Biochemist: The target is a protein-disulfide reductase DsbD domain-containing protein from Steroidobacter, possibly just one domain of it.

Target sequence: MRLRNLLLATVATLISTTAVHANDADTAVKWQWRVEPSAVKPGEDAEIIFSAAIPEGFILYSSDFSAELGPRPAKFSYEARDDIEIKGPIAAVESKRKKDKVFGSEYSYFANRAEFRQKVRVLKSDTTLTGRIDGQTCQEKDGVCLLFKEPFSIRLN

Starting minibinder: MIIEIDIYRVKHEGKKKVGIRIQNGDPLELYPDKLSEAIQIAYDIEDETNLPVKIYFSPDDDDDDD

This is the structural model for those sequences.
Amino acid sequence: MRLRNLLLATVATLISTTAVHANDADTAVKWQWRVEPSAVKPGEDAEIIFSAAIPEGFILYSSDFSAELGPRPAKFSYEARDDIEIKGPIAAVESKRKKDKVFGSEYSYFANRAEFRQKVRVLKSDTTLTGRIDGQTCQEKDGVCLLFKEPFSIRLN
Amino acid sequence: MIIEIDIYRVKHEGKKKVGIRIQNGDPLELYPDKLSEAIQIAYDIEDETNLPVKIYFSPDDDDDDD
Repeated sequence: MRLRNLLLATVATLISTTAVHANDADTAVKWQWRVEPSAVKPGEDAEIIFSAAIPEGFILYSSDFSAELGPRPAKFSYEARDDIEIKGPIAAVESKRKKDKVFGSEYSYFANRAEFRQKVRVLKSDTTLTGRIDGQTCQEKDGVCLLFKEPFSIRLN
Repeated sequence: MIIEIDIYRVKHEGKKKVGIRIQNGDPLELYPDKLSEAIQIAYDIEDETNLPVKIYFSPDDDDDDD
């Protein structure tokens, strides 16, 4: 008797019926950001540091891989402005790499905490950079993923 | 508001398929051939709506014939 097929069908049904979480914000990544140096003058360079607290049991896909098929890399988008120059791509700090079983491609990720760094040049005083982080987390054990868009607003000086 | 999507393995009309069911508003259920296609549908939904999308995957079935 192969009871595994009945168990798998039951588990699939239970997951479909029991896992509805309309407002489950506890699975969300918690973002913080800061600017170094904290008092940037016009004409000076600064670095924006994005930090993410990742829920236990989840990973966050990093920004430093590319796949036409596969998990979506984190994407940092900035509102176009005359008063701030974005200098180069976002840098992921010490991301880990792994091969994806569904797509067969290699991806980068973080567990527990993530750090990303963006170099900028501030051109005017009283400058605020707005934008969005598009990202994806997945729970390693229970097969739950969250796609999200996190807005940010960062005062540079 | 979060869009909730189930992705699961199923046999549909005698063929192995991937079910994808969207629960918000009017229910929608589709049966693409591949898991990657179901995941791409979920990505497209998030891109078009700009709402968070939570995807519930069923475990892989290593024994496809049973």

Where is the site?

Structural biologist: The binder's fourth strand pairs with the target's Gly143 to Leu147, while its helix lies against the target's Arg72, Val102, Phe103, Gln136 and Lys149. All structures and binding effects here are computed from modelled interfaces, not measured. Each design is compared with the parent, the best so far.

Biochemist: Would you keep S58N+D61S or drop it?

Structural biologist: Either way; predicted binding barely shifts, so the parent stays. Binder position 58, in the fourth strand, and 61, in the following loop, make no lasting target contact before or after.

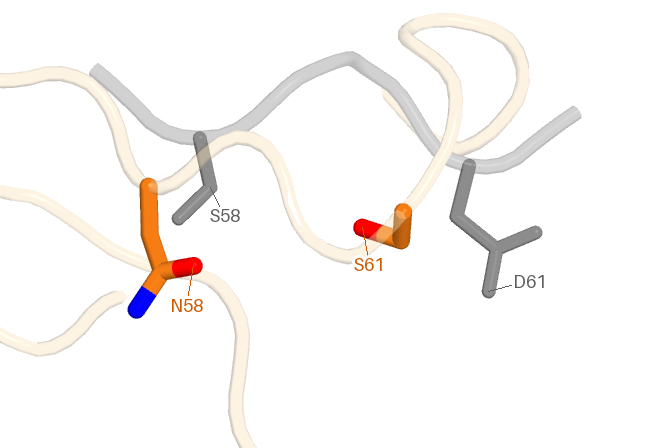
S58N+D61S, with old side chains gray and new ones orange; target residues, blue in these close-ups, are too distant to appear. Each close-up shows one of several predicted models, with close polar atoms joined by dashes; the discussion ignores those that don't recur across predictions.

Biochemist: Would I55V+F57L count as affinity-maturing?

Structural biologist: No, it sharply erodes predicted affinity. In the parent's fourth strand, Ile55 and Phe57 form backbone hydrogen bonds with the target's Cys145 and Gly143, respectively, and Phe57 rests against both. The variant finds no reliable binding mode. Smaller side chains may support the pairing less well, but neither substitution is isolated.

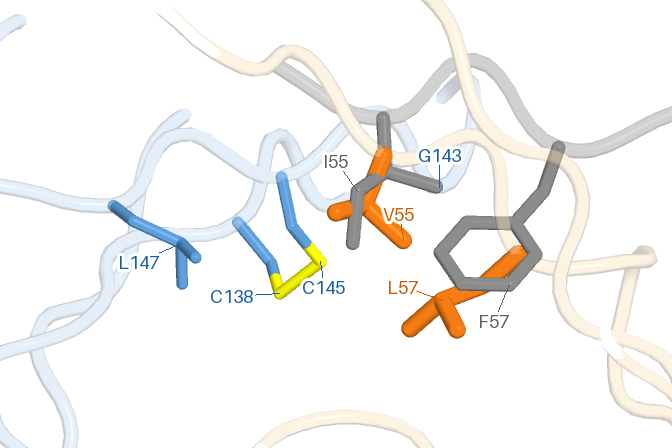
I55V+F57L beside target Gly143, Cys145 and Leu147.

Biochemist: Is Y43F enhancing, neutral or detrimental?

Structural biologist: Detrimental, by prediction. Tyr43, on the binder's helix, contacts the target's Arg72, Gln136 and Leu147. Phenylalanine keeps the packing on Arg72 and Leu147 and the hydrogen bond to Arg72's backbone, but loses both packing and hydrogen bonding with Gln136. The hydroxyl therefore seems to matter.

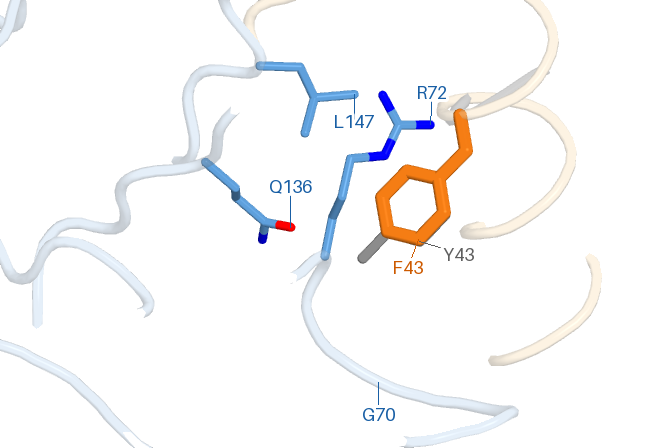
Y43F with target Arg72, Gln136 and Leu147.

Biochemist: Would you keep Y43N?

Structural biologist: Drop it; predicted binding suffers badly, and the model cannot place the binder with confidence. Asparagine can hydrogen-bond, but probably lacks the reach and flat surface tyrosine offers the target's Gln136, Arg72 and Leu147.

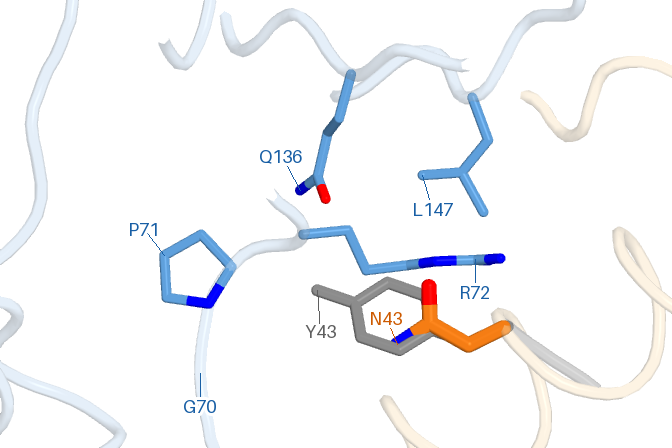
Y43N laid onto the parent's pose, near target Arg72, Gln136 and Leu147.

Biochemist: Does K54Y mature affinity?

Structural biologist: No, predicted affinity stays about flat. Lys54, in the binder's fourth strand, forms a salt bridge with the target's Asp24 and touches Val144. In a shifted pose, tyrosine lies against the target's Leu146 instead, and binder Ile55 gains Leu147. New packing may offset the lost charge pair. The parent keeps lysine.

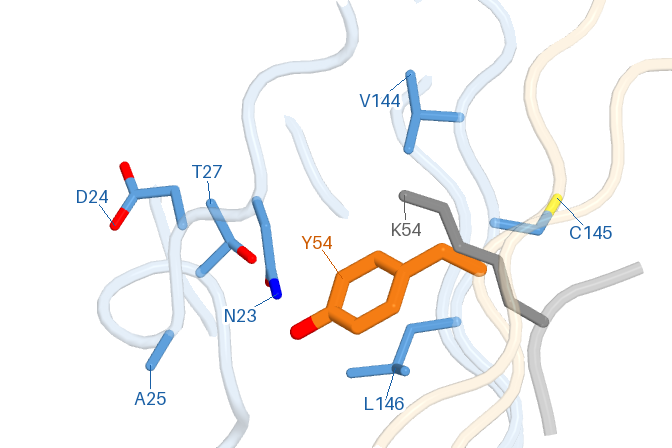
K54Y with target Asp24, Val144 and Leu146.

Biochemist: How would you classify D6N+K54E?

Structural biologist: Strongly detrimental in the prediction, with no dependable pose. Asp6, in the binder's first strand, has no stable target contact. Since tyrosine is tolerated at 54, losing the salt bridge seems insufficient as an explanation. Glutamate may repel the target's Asp24, though D6N could contribute.

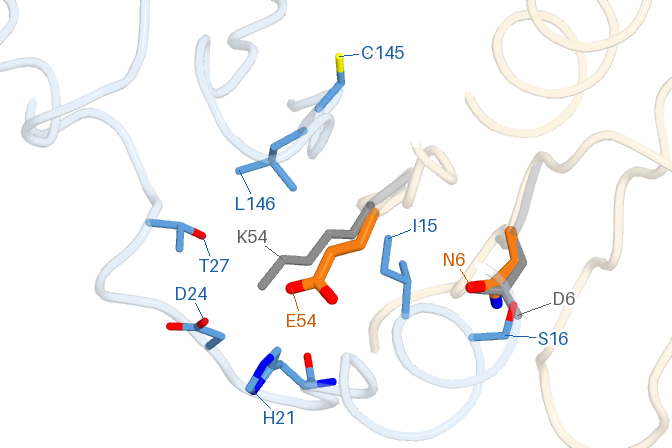
D6N+K54E laid onto the parent's pose, near target His21, Asp24 and Leu146.

Biochemist: Keep or drop Y43A?

Structural biologist: Drop it; modelled binding falls steeply and no convincing complex emerges. A methyl group presumably cannot fill the space tyrosine occupies among the target's Arg72, Gln136 and Leu147.

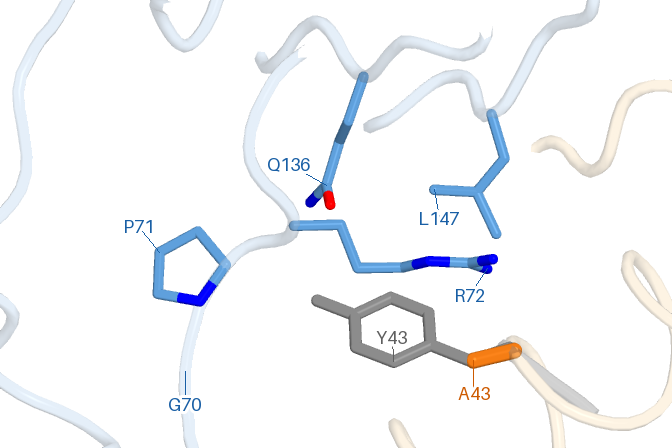
Y43A laid onto the parent's pose, near target Arg72, Gln136 and Leu147.

Biochemist: Would I20V be considered affinity-maturing?

Structural biologist: Yes, it improves predicted affinity and becomes the parent. Neither isoleucine nor valine at this position in the binder's second strand holds a target contact, so the contacts do not explain the gain.

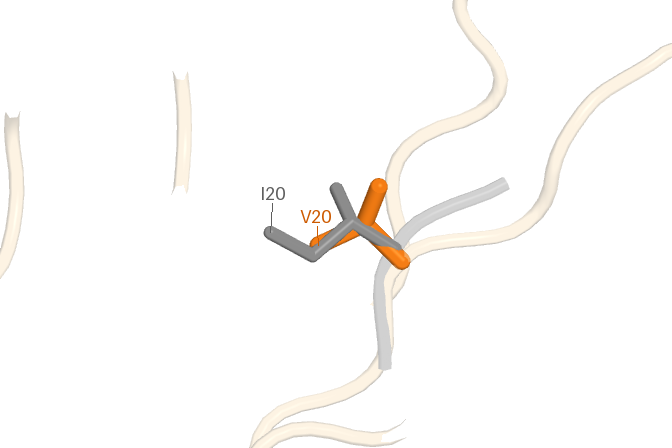
I20V, with no target residue close enough to draw.

Biochemist: Is L35E+F57L enhancing, neutral or detrimental?

Structural biologist: Neutral, as predicted, so neither is adopted. On the binder's helix, Glu35 touches the target's Val102 as leucine does. Leu57 keeps its backbone bond and packing with the target's Gly143 but loses Cys145. That casts suspicion on I55V in the earlier pair, although the parent and accompanying substitution both differ.

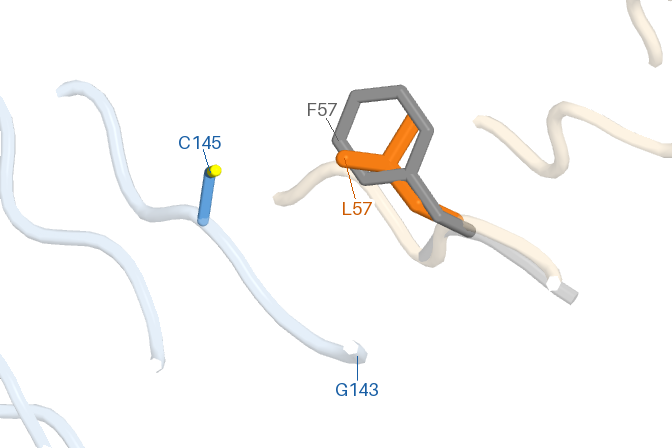
The F57L part of L35E+F57L, with target Gly143 and Cys145.

Biochemist: Would you keep Q40T+Y43W?

Structural biologist: Drop it; predicted binding suffers greatly. Helix position 40 goes from grazing the target's Leu69 to grazing Arg72. Trp43 still meets the target's Arg72 and Leu147 and adds Asp134 and Gly135, but loses Pro71, Gln136 and tyrosine's hydrogen bonds. Binder Ser36 and Ile39 leave the target's Phe103, while Leu35 moves there from Val102. The larger ring may unseat the helix, but Q40T could share responsibility.

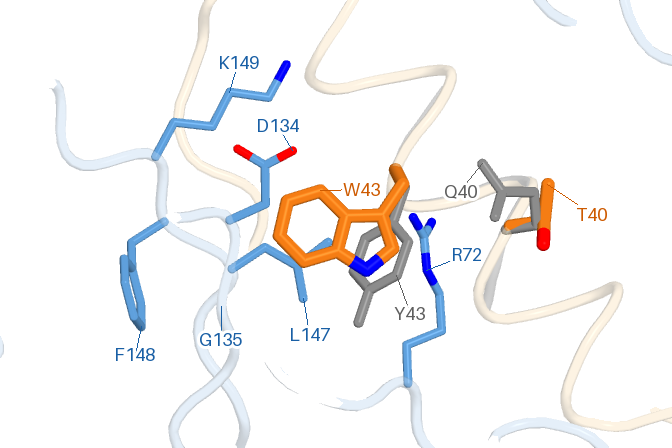
Q40T+Y43W with target Arg72, Asp134, Gly135 and Leu147.

Biochemist: Is S36D an affinity-maturing change?

Structural biologist: No, it erodes computed affinity. Ser36, on the binder's helix, sits against the target's Phe103, whereas aspartate contacts Leu69. Binder Tyr43 also loses packing with the target's Gln136, although Asp47 gains a salt bridge to Lys149. A charged group probably suits these nonpolar neighbours poorly.

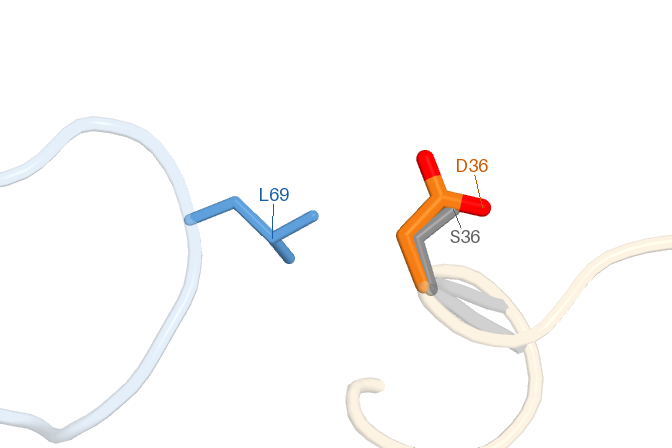
S36D beside target Leu69.

Biochemist: How would you classify E4L+E46F?

Structural biologist: Enhancing, by prediction, and both pass into the parent. Glu46, on the binder's helix, forms salt bridges with the target's Arg72 and Lys149 and touches Leu147. In a shifted pose, Phe46 lies across the target's Leu147, Phe148 and Lys149. Leu4, in the binder's first strand, just brushes the target's Thr18, where glutamate has no lasting contact. Burying nonpolar surface plausibly outweighs the exposed salt bridges, but neither substitution is tested alone.

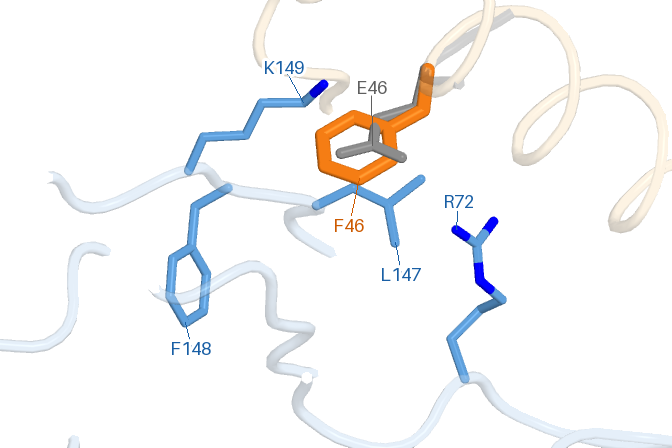
The E46F part of E4L+E46F, with target Arg72, Leu147, Phe148 and Lys149.

Biochemist: Keep or drop N24L?

Structural biologist: Either way; predicted binding hardly moves, and asparagine stays. Both side chains at this binder loop position rest against Val11 in the target's N-terminal helix, so extra hydrophobicity seems to add little.

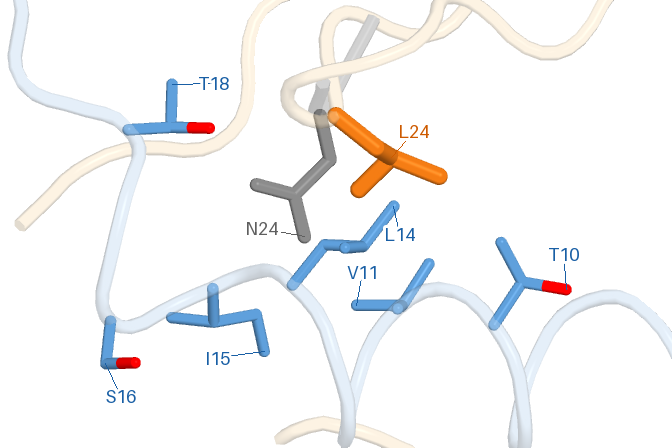
N24L near target Thr10, Val11 and Leu14.

Biochemist: Does N24Y mature affinity?

Structural biologist: No, modelled affinity stays level and the parent stands. The pose shifts, and tyrosine gives up the target's Val11 without finding a regular partner. That contact appears dispensable.

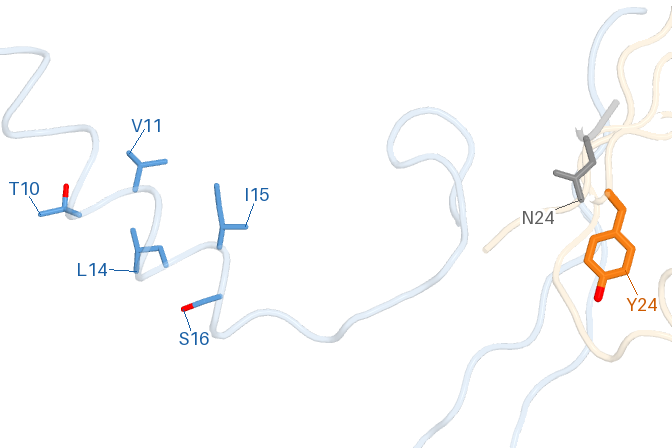
N24Y near target Thr10, Val11 and Leu14.

Biochemist: Is T49S enhancing, neutral or detrimental?

Structural biologist: Neutral in the prediction, so it is not adopted. Thr49, on the binder's helix, touches the target's Leu8. As the pose shifts, Ser49 and binder Phe46 make backbone hydrogen bonds with the target's Lys149. Meanwhile binder Asn50 loses its hydrogen bonds to the target's Arg132 and Lys149, and Ile39 leaves Val102. Gains and losses may cancel.

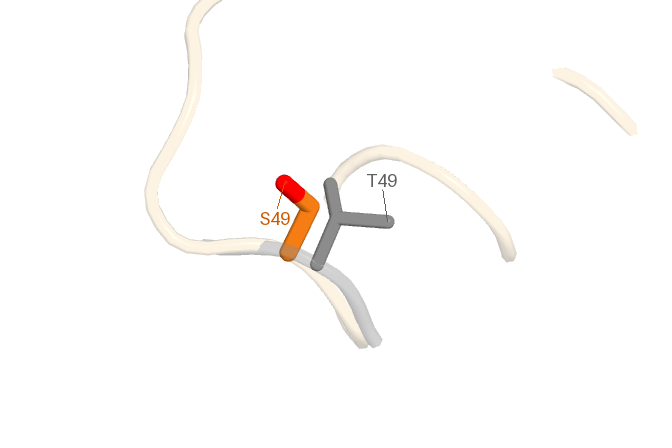
T49S, with no target residue close enough to draw.

Biochemist: Would you keep Q23S?

Structural biologist: Either way; expected binding is much the same, and the parent is unchanged. Gln23, in the binder's second strand, hydrogen-bonds to the target's Thr18, which the shorter serine does not. The pose shifts and binder Ile55 stops packing against the target's Cys145, apparently at little cost.

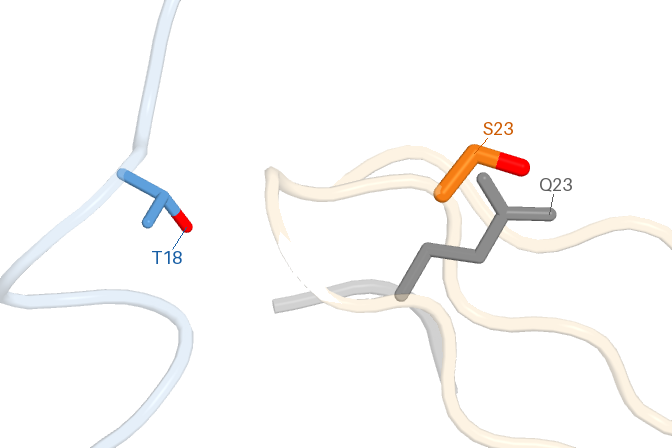
Q23S near target Thr18.

Biochemist: Would G25E+E48M count as affinity-maturing?

Structural biologist: No, predicted affinity stays flat, so neither carries forward. Binder loop residue 25 loses a faint contact with the target's Leu14. On the binder's helix, Glu48 only skims the target's Arg4, while methionine settles against Leu8 and Ala12 in a shifted pose. Binder Met1, Ile3 and Ile22 also gain packing near the target's N-terminus, a region that seems to offer little reward.

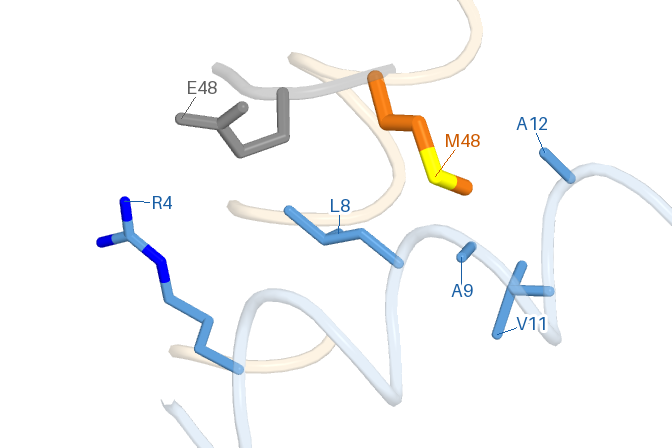
The E48M part of G25E+E48M, with target Arg4, Leu8 and Ala12.

Biochemist: How would you classify N50W+V53Q?

Structural biologist: Detrimental, by prediction. Asn50, in the loop after the binder's helix, hydrogen-bonds to the target's Arg132 and Lys149; tryptophan merely grazes Lys149. In the fourth strand, Gln53 keeps valine's backbone bond and packing with the target's Leu147. The pose shifts, and binder Ile55 loses packing on the target's Cys145. Similar losses are tolerated with T49S and Q23S, so bulk at 50 or polarity at 53 may matter, but they cannot be separated.

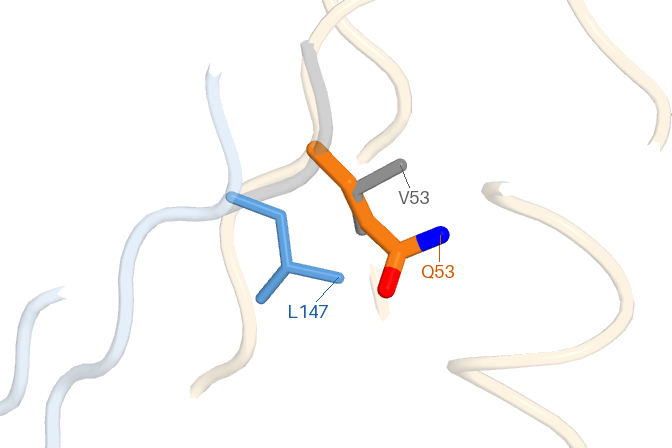
The V53Q part of N50W+V53Q, beside target Leu147.

Biochemist: Keep or drop T49W?

Structural biologist: Either way; predicted binding is about equal, so threonine stays. Tryptophan abandons the target's Leu8 and holds no other contact, while binder Tyr43 picks up the target's Pro71 in a shifted pose. With serine also tolerated, this helix position looks permissive.

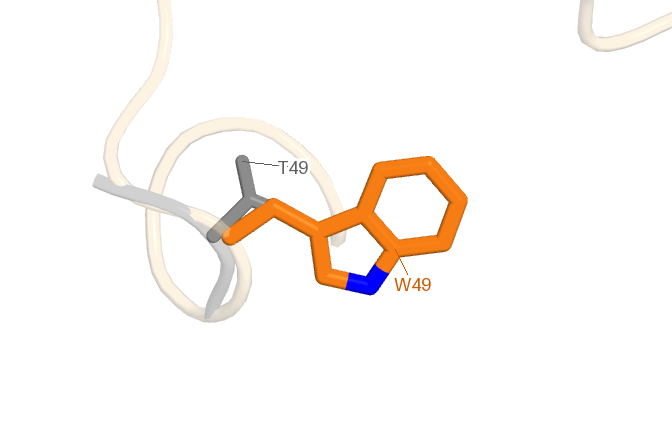
T49W, with no target residue close enough to draw.

Biochemist: Which design is best overall?

Structural biologist: The one carrying E4L+I20V+E46F. It is predicted to bind better than the starting design, with a confidently modelled interface.

Final sequence: MIILIDIYRVKHEGKKKVGVRIQNGDPLELYPDKLSEAIQIAYDIFDETNLPVKIYFSPDDDDDDD

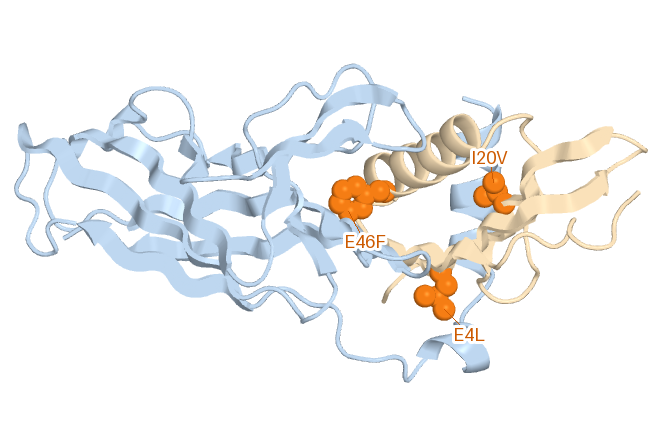
The final complex, with the target pale blue, the binder pale orange and the side chains of E4L+I20V+E46F as orange spheres.

Biochemist: So what does this target want from a binder?

Structural biologist: The predictions favor a paired strand backed by a closely fitting helix. Binder Val53, Ile55 and Phe57 make backbone hydrogen bonds to the target's Leu147, Cys145 and Gly143, and nonpolar side chains there are the safer choice. On the helix, position 43 wants tyrosine, whose ring meets the target's Arg72 and Leu147 while its hydroxyl appears to reach Gln136. Binder Leu35, a small uncharged Ser36 and Ile39 cover the target's Val102 and Phe103. Binder Asp47 pairs with the target's Arg72, and Asn50 offers hydrogen bonds to Arg132 and Lys149.

The predictions also favor phenylalanine at binder position 46, over the target's Leu147 to Lys149, together with Leu4, and they prefer valine at 20 for reasons the contacts leave open. They argue against replacing Tyr43 or putting aspartate at 36. Glutamate at 54, valine at 55 and the N50W+V53Q combination are suspect, though that evidence comes from paired substitutions. Changes at 23 to 25, 48 and 49, facing the target's N-terminal region, make little predicted difference.